The target is Immunity protein 22 from the Terrabacteria group.

Target sequence: MSGTEHLQKHQIHVWVGTYTGDDDTWSHYFDQDEYGADCGFCTDTGMEWFDYDFFAEYNAGEVLKVEDVLLEVPFSEQFEDELFAACLQYGVKRATHCVSLMDFDGSAKPGQAYNQLVYVGAFKAMA

Starting minibinder sequence: VVEVTAEAFRETFPSPEDLLAIAILDDEIARTARRNGLPFDPDEDHLGGNPPAALAFLRATPGSPRSRRWARRIEAFIDEVRRR

A model of the two together, with the target as the first chain:
């Protein structure tokens, strides 16, 4: 299928940083199947539920330059420069992990850390 | 067994929700291919609209928890189509 006649505006919200916990503690923070709205992410952002289809996570397994971690953010080629500038604005030059959520309707403050990842903002993507 | 192809899927004019899911899956496949050093042309390889090909790709490629979750969902979708 070609063309862009069906594209709609979405926003990709991004958290990025260096996480020092283990994989079990990481998974626990996002686990809606076991904890529902009491999972750490829902508690910290005020969401009662988020759609895992709109959620992406990436663990590089090592500390990388932030731009290399950001390549794993869905649709990031549409906002690559803006996202990188936001990371620099909030002092994130290197990272191990990133998380993104499309059309996030909870609350997060740019520059604040959530689960050791800094929320760097919302970025327009057409999808 | 009826194979659902990208061409057949596009010809049915899927709902906006279906088109978004296809776009998300195409993006995940492209990032998985890049992560593994595999060639992938998103303009020519629209696997998101071809569930059997997408499943085959995700199963053959070292994956993340997200990729494995997508593989399970695609498999369930194919099974649902086959029951019709």
């Amino acid at each position: 299928m070609s063309g862009t006649e069906h594209l709609q505006k979405h926003q990709i919200h991004v958290w990025v940083g260096t996480y020092t916990g283990d994989d079990d503690t990481w998974s626990h923070y996002f686990d809606q199947d076991e904890y529902g709205a009491d999972c750490g992410f829902c508690t910290d952002t005020g969401m009662e539920w988020f759609d895992y289809d709109f959620f992406a996570e990436y663990n590089a397994g090592e500390v990388l330059k932030v731009e290399d971690v950001l390549l794993e953010v869905p649709f990031s080629e549409q906002f690559e420069d803006e996202l990188f500038a936001a990371c620099l604005q909030y002092g994130v030059k290197r990272a191990t992990h990133c998380v993104s959520l499309m059309d996030f309707d909870g609350s997060a403050k740019p520059g604040q850390a959530y689960n050791q990842l800094v929320y760097v903002g919302a970025f327009k993507a057409m999808a | 067994v009826v194979e659902v192809t990208a061409e057949a899927f596009r010809e049915t004019f899927p709902s906006p929700e279906d088109l978004l899911a296809i776009a998300i899956l195409d993006d995940e496949i492209a990032r998985t291919a890049r992560r593994n050093g595999l060639p992938f042309d998103p303009d020519e390889d629209h696997l998101g609209g071809n569930p059997p090909a997408a499943l085959a790709f995700l199963r053959a490629t070292p994956g993340s928890p997200r990729s494995r979750r997508w593989a399970r969902r695609i498999e369930a979708f194919i099974d649902e189509v086959r029951r019709r």

All structures and binding effects here are computed estimates that await experimental confirmation.

The first design makes p.Leu20Phe in binder helix 2, where leucine packs against target His10, Phe54, Met102 and Ala127. The computed read is a large loss in affinity against the parent, here the starting binder. No reliable complex emerges, perhaps because the ring is too bulky for this site.

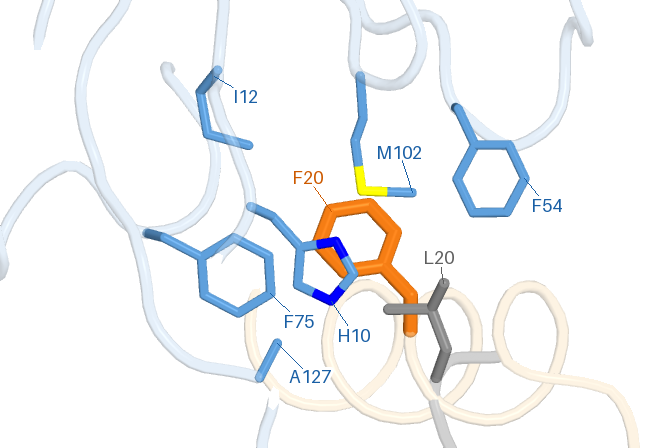
Binder p.Leu20Phe, with the old side chain gray, the new one orange, and target residues including His10, Phe54 and Met102 blue. In every panel, a dashed line is a polar contact in that particular model; the text follows the consensus of the predictions, so the two can differ.

In helix 2, p.Asp27Phe replaces an aspartate that touches target Pro74 and Phe75, hydrogen-bonds to the Phe75 backbone and sits near the like-charged Glu77. This variant is predicted to bind far worse. Its placement is uncertain, but losing the hydrogen bond may outweigh any relief from repulsion.

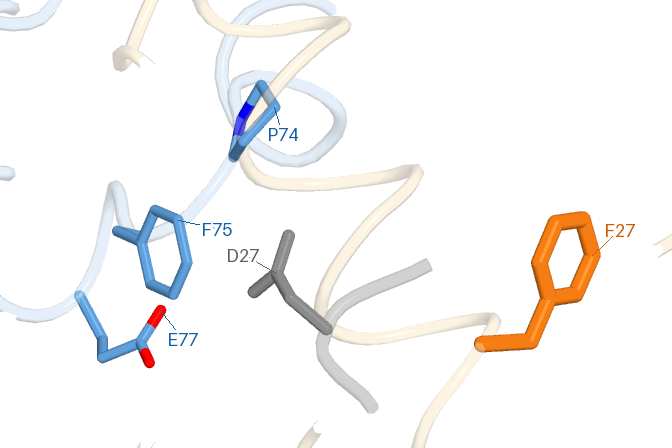
Binder p.Asp27Phe, overlaid on the parent's pose, with target Pro74, Phe75 and Glu77.

Next, p.Leu20Asn accompanies p.Arg31Thr in helix 2. Leu20 occupies the target's Phe54 patch; Arg31 hydrogen-bonds to the target backbone at Leu71 and Val73, lies along Glu72 to Pro74 and salt-bridges Glu77. Swapped into the parent, the pair severely impairs predicted binding. No dependable pose results, and either shortened, polar side chain could be responsible.

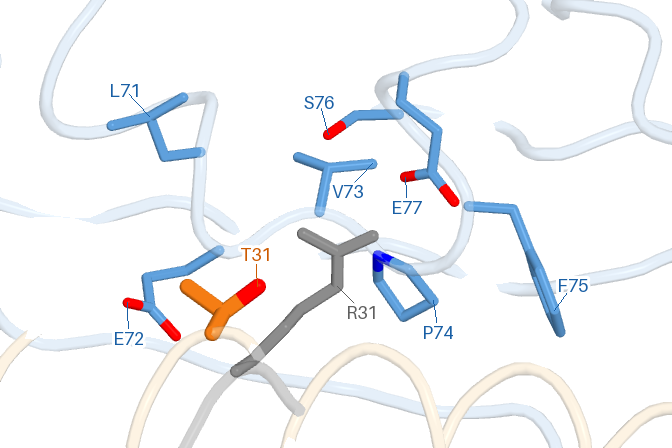
Binder p.Arg31Thr, overlaid on the parent's pose, with target Leu71 through Glu77.

Alone, p.Leu20His changes the leucine lying against target Phe54 and Met102. Per the model, it greatly impairs recognition. The binding mode is unresolved; a polar ring probably suits this largely hydrophobic patch poorly.

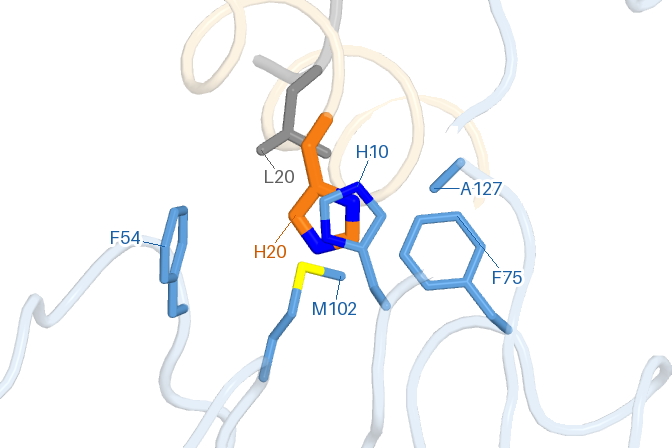
Binder p.Leu20His, overlaid on the parent's pose, with target His10, Phe54 and Met102.

In helix 4, p.Arg69Leu and p.Arg73Lys replace two arginines that salt-bridge target Asp53. Arg69 also packs against target Tyr52 and hydrogen-bonds to its backbone. Relative to the parent, predicted binding is far worse, with no trustworthy pose. Leucine lacks the charge, and lysine may not reproduce arginine's geometry.

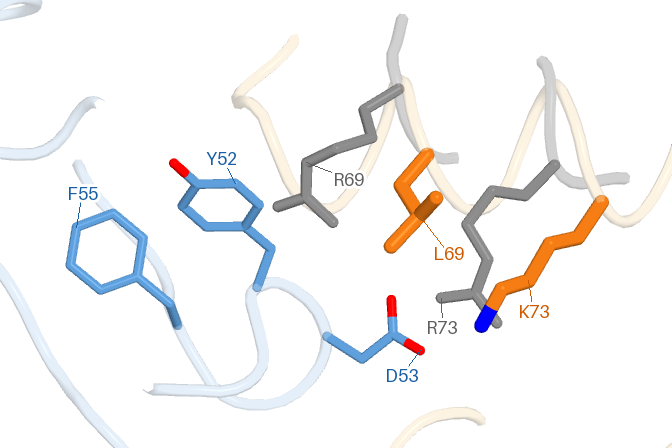
Binder p.Arg69Leu and p.Arg73Lys, overlaid on the parent's pose, with target Tyr52, Asp53 and Phe55.

Another design combines p.Ala23Val and p.Arg34Lys in helix 2. Ala23 grazes target Phe75, while Arg34 bonds to the target's Leu71 backbone and salt-bridges Glu72. With both present, the binder's hold is expected to loosen sharply. The model cannot place it reliably; added bulk or lysine's shorter reach could be the cause.

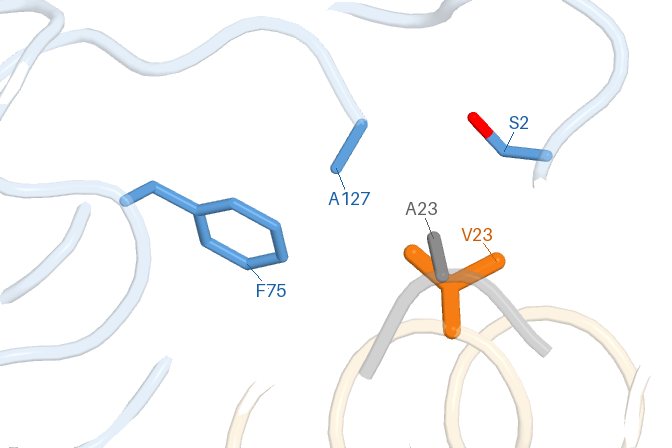
Binder p.Ala23Val with target Ser2, Phe75 and Ala127.

The pair p.Arg31Asn and p.Arg69Ile alters one arginine gripping the target's Leu71 to Glu77 stretch and another engaging its Tyr52 and Asp53. The computed read is a steep drop in affinity. No clear pose remains, plausibly because helices 2 and 4 each lose a charged anchor.

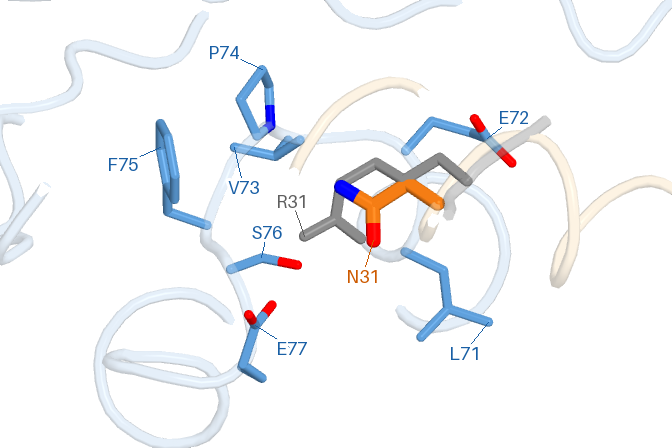
Binder p.Arg31Asn, overlaid on the parent's pose, with target Leu71 through Glu77.

Next, p.Ala23Val joins p.Arg73Ile, changing the alanine beside target Phe75 and an arginine paired with target Asp53. The upshot for this variant is far worse predicted binding. Its pose is unsettled. Isoleucine cannot keep the salt bridge, though valine may also contribute.

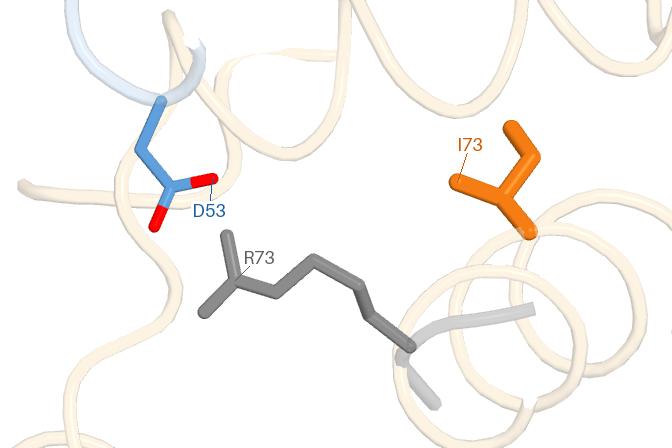
Binder p.Arg73Ile, overlaid on the parent's pose, with target Asp53.

In helix 2, p.Ile24Tyr replaces an isoleucine resting on target Phe54 and Phe75. Swapped into the parent, it leaves predicted binding about the same and is not kept. Tyrosine additionally reaches target Pro74 and Met102 and hydrogen-bonds to the Phe54 backbone, while binder Ala21 meets that same phenylalanine. These extra contacts do not explain the unchanged outcome.

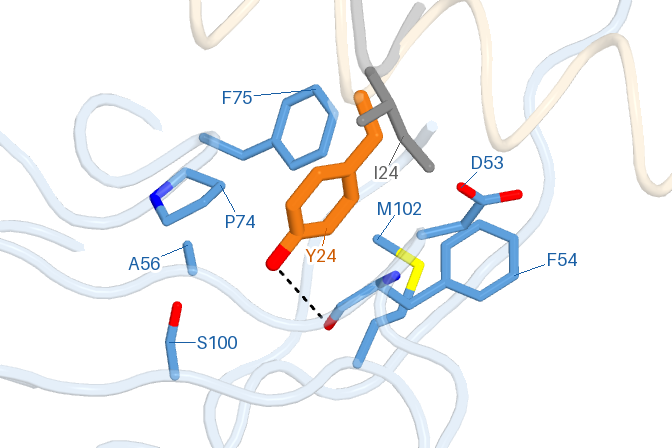
Binder p.Ile24Tyr with target Phe54, Pro74, Phe75 and Met102.

The substitutions p.His46Trp and p.Arg69Met change a loop histidine with no lasting target contact and the arginine at target Tyr52 and Asp53. Per the model, they impair recognition. No firm pose is found; methionine's inability to form the salt bridge is a plausible cause, although a loop effect remains possible.

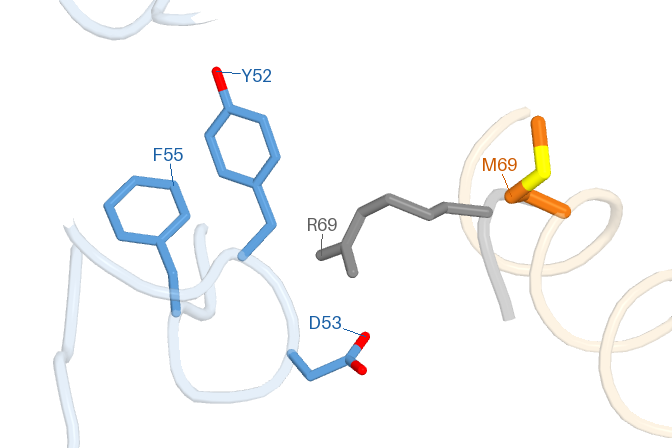
Binder p.Arg69Met with target Tyr52, Asp53 and Phe55.

In helix 2, p.Ile24Leu comes with p.Glu28Gln. Ile24 contacts target Phe54 and Phe75, whereas Glu28 has no consistent partner. Relative to the parent, this design is predicted to bind better, and it becomes the new parent. Leu24 adds target Pro74 and Met102, Gln28 hydrogen-bonds to the target's Glu72 backbone, and binder Ala21 meets target Phe54. Binder Arg34 loses its bond to target Leu71, and binder Arg69 its packing against target Tyr52. Broader packing, the new bond or removing a negative charge near an acidic surface could each help.

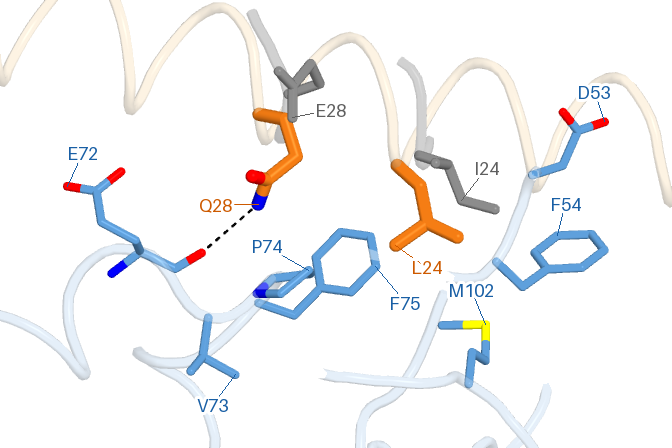
Binder p.Ile24Leu and p.Glu28Gln with target Phe54, Glu72, Pro74, Phe75 and Met102.

On this parent, p.Arg35Ser shortens a helix 2 arginine that lies against target Tyr58 and Glu72 and salt-bridges the latter. With serine present, the binder's hold is expected to loosen. Ser35 hydrogen-bonds to target Glu72, which probably cannot replace the lost packing and charge pairing.

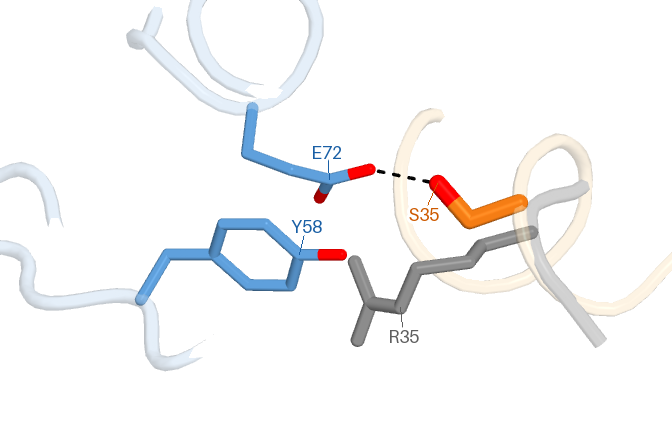
Binder p.Arg35Ser with target Tyr58 and Glu72.

The adjacent substitutions p.Arg34Tyr and p.Arg35Ile replace an arginine now only brushing target Leu71 and the one engaging target Tyr58 and Glu72. The computed read is a large loss in affinity. The complex is poorly defined, possibly because two positive charges disappear beside an acidic residue.

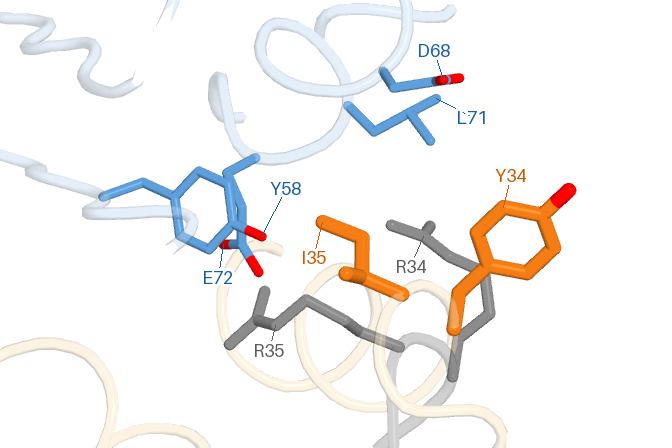
Binder p.Arg34Tyr and p.Arg35Ile with target Tyr58, Asp68, Leu71 and Glu72.

Together, p.Leu20Arg and p.Ala23Gly change the leucine against target Phe54 and Met102 and the alanine skimming target Phe75. This variant is modelled to bind far worse, without a reliable pose. Burying a charge is probably costly, and glycine may destabilize helix 2.

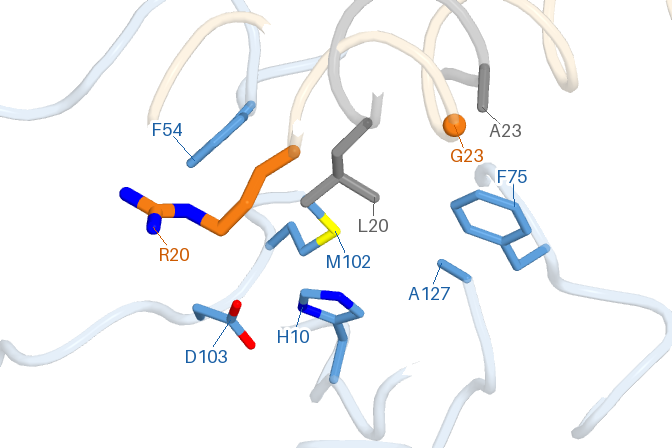
Binder p.Leu20Arg and p.Ala23Gly with target His10, Phe54, Phe75 and Met102.

Next, p.Leu20His and p.Arg35Glu alter the leucine in the target's Phe54 patch and the arginine paired with its Glu72. Swapped into the parent, they severely weaken predicted binding and leave the placement uncertain. Histidine was already damaging alone, and glutamate may add repulsion from target Glu72.

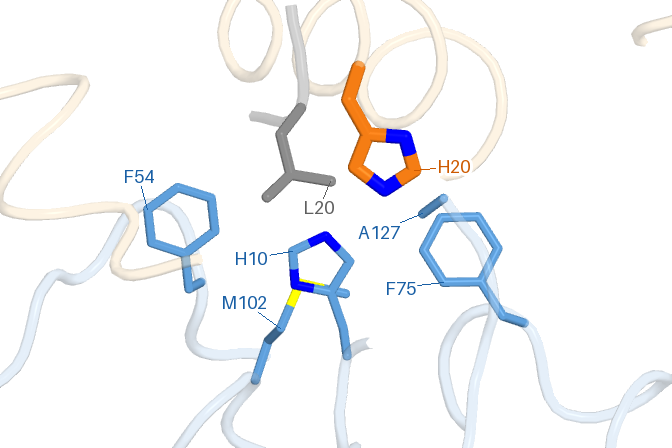
Binder p.Leu20His, overlaid on the parent's pose, with target His10, Phe54 and Met102.

Another design pairs p.Arg35His with p.Trp70Tyr. Arg35 engages target Tyr58 and Glu72; Trp70, in helix 4, touches and hydrogen-bonds to target Asp53. Per the model, recognition suffers greatly. No convincing complex forms, and either replacement may fall short of the old partners.

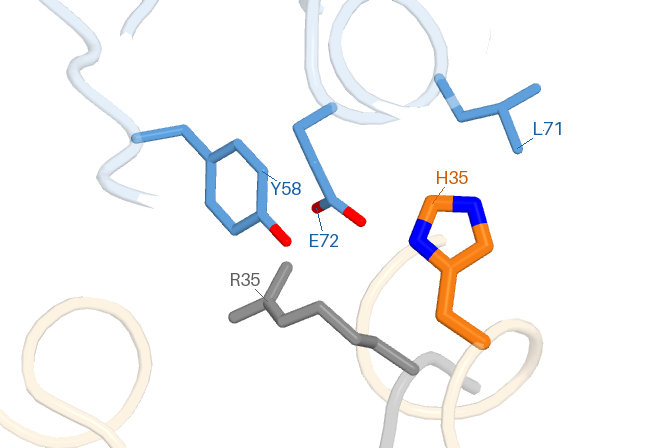
Binder p.Arg35His with target Tyr58, Leu71 and Glu72.

In helix 4, p.Pro65Arg replaces a proline resting against target Tyr52. Relative to the parent, it is predicted to bind better and is carried forward. Arg65 keeps that contact, hydrogen-bonds to target Ser27, and both touches and salt-bridges target Asp31. Binder Arg34 regains its bond to target Leu71, and binder Arg73 its salt bridge to target Asp53. Reaching an additional acidic residue likely helps.

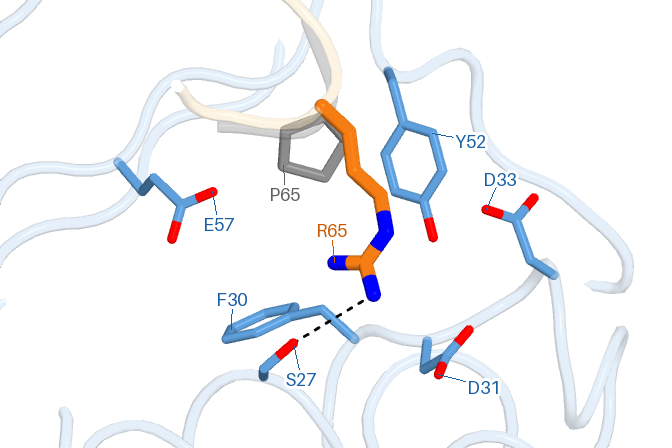
Binder p.Pro65Arg with target Ser27, Asp31 and Tyr52.

The substitution p.Ala23Ile enlarges the helix 2 alanine that just reaches target Phe75. With isoleucine present, the binder's hold is expected to loosen. Ile23 packs against that ring, but binder Leu20, Ala21 and Arg31 lose packing against target Ala127, Phe54 and Val73, respectively. The extra bulk may shift the helix.

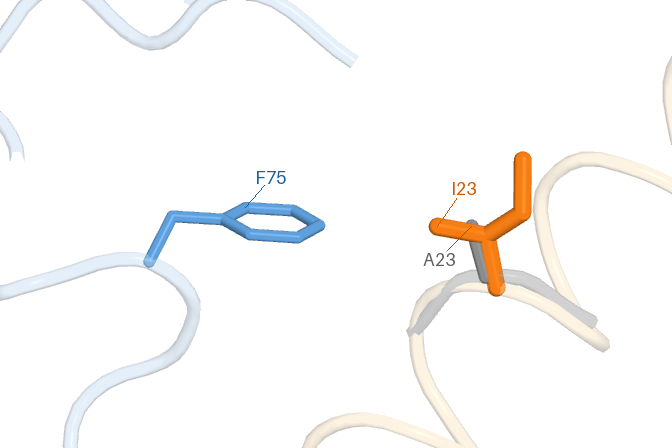
Binder p.Ala23Ile with target Phe75.

The pair p.Glu17Arg and p.Leu47Val changes a helix 2 glutamate that grazes target Phe54 and a loop leucine with no persistent target contact. The computed read is a large gain in affinity, and both are kept. Arg17 salt-bridges target Asp51 and Asp53 and packs against Asp53 and Phe54, while binder Val47 still lacks a steady partner. Binder Arg69 gives up salt bridges to both aspartates, and binder Trp70 its bond to target Asp53. Charge reversal beside this acidic loop is a plausible explanation, although neither substitution is tested alone.

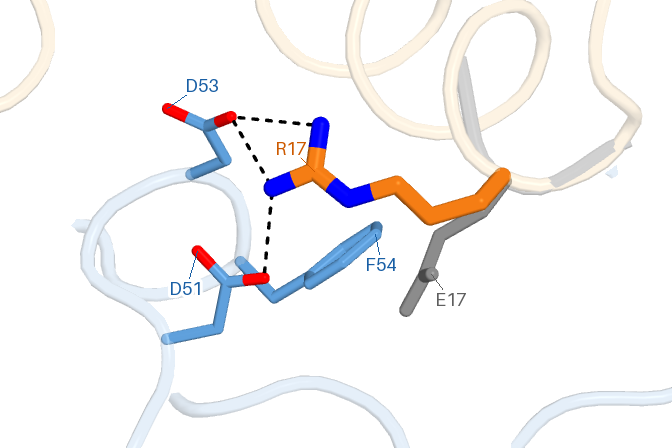
Binder p.Glu17Arg with target Asp51, Asp53 and Phe54.

The best design overall carries p.Glu17Arg, p.Ile24Leu, p.Glu28Gln, p.Leu47Val and p.Pro65Arg. It has a confidently modelled interface and is predicted to bind far better than the start.

Final sequence: VVEVTAEAFRETFPSPRDLLAIALLDDQIARTARRNGLPFDPDEDHVGGNPPAALAFLRATPGSRRSRRWARRIEAFIDEVRRR

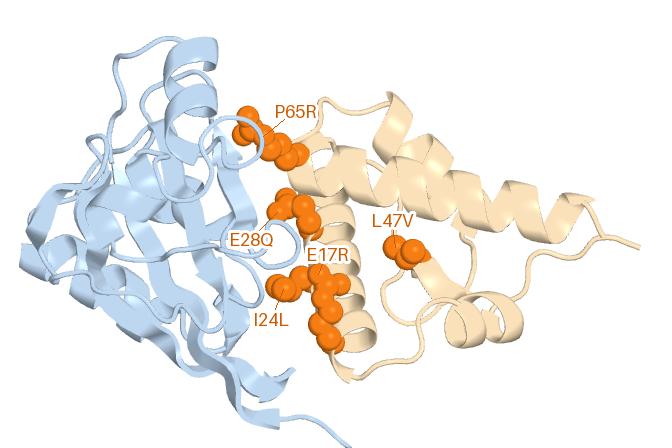
The whole final complex, with the target pale blue, the binder pale orange and side chains that differ from the start as orange spheres.

For this target, the predictions favor a hydrophobic center flanked by positive charge. Binder Leu20 and Leu24 cover the patch around target Phe54, Phe75 and Met102. Position 20 prefers leucine to every alternative tried, whereas position 24 also accommodates isoleucine and tyrosine. Alanine suits position 23. Binder Asp27 and Arg31 supply hydrogen bonds to the target backbone between Leu71 and Phe75, and neutral Gln28 is favored together with Leu24.

Around that center, the predictions favor long, basic side chains facing the target's acids: binder Arg17 (tested only with Val47) at target Asp51 and Asp53, Arg31 at target Glu77, Arg35 against target Tyr58 and Glu72, Arg65 at target Asp31, and Arg73 at target Asp53. Every design replacing binder Arg69 fares worse, though each has a second substitution, and in the final complex this residue only packs against target Tyr52. The predictions disfavor aromatic, polar or charged residues at binder position 20, branched bulk at 23, phenylalanine at 27, and shortening or neutralizing the interface arginines.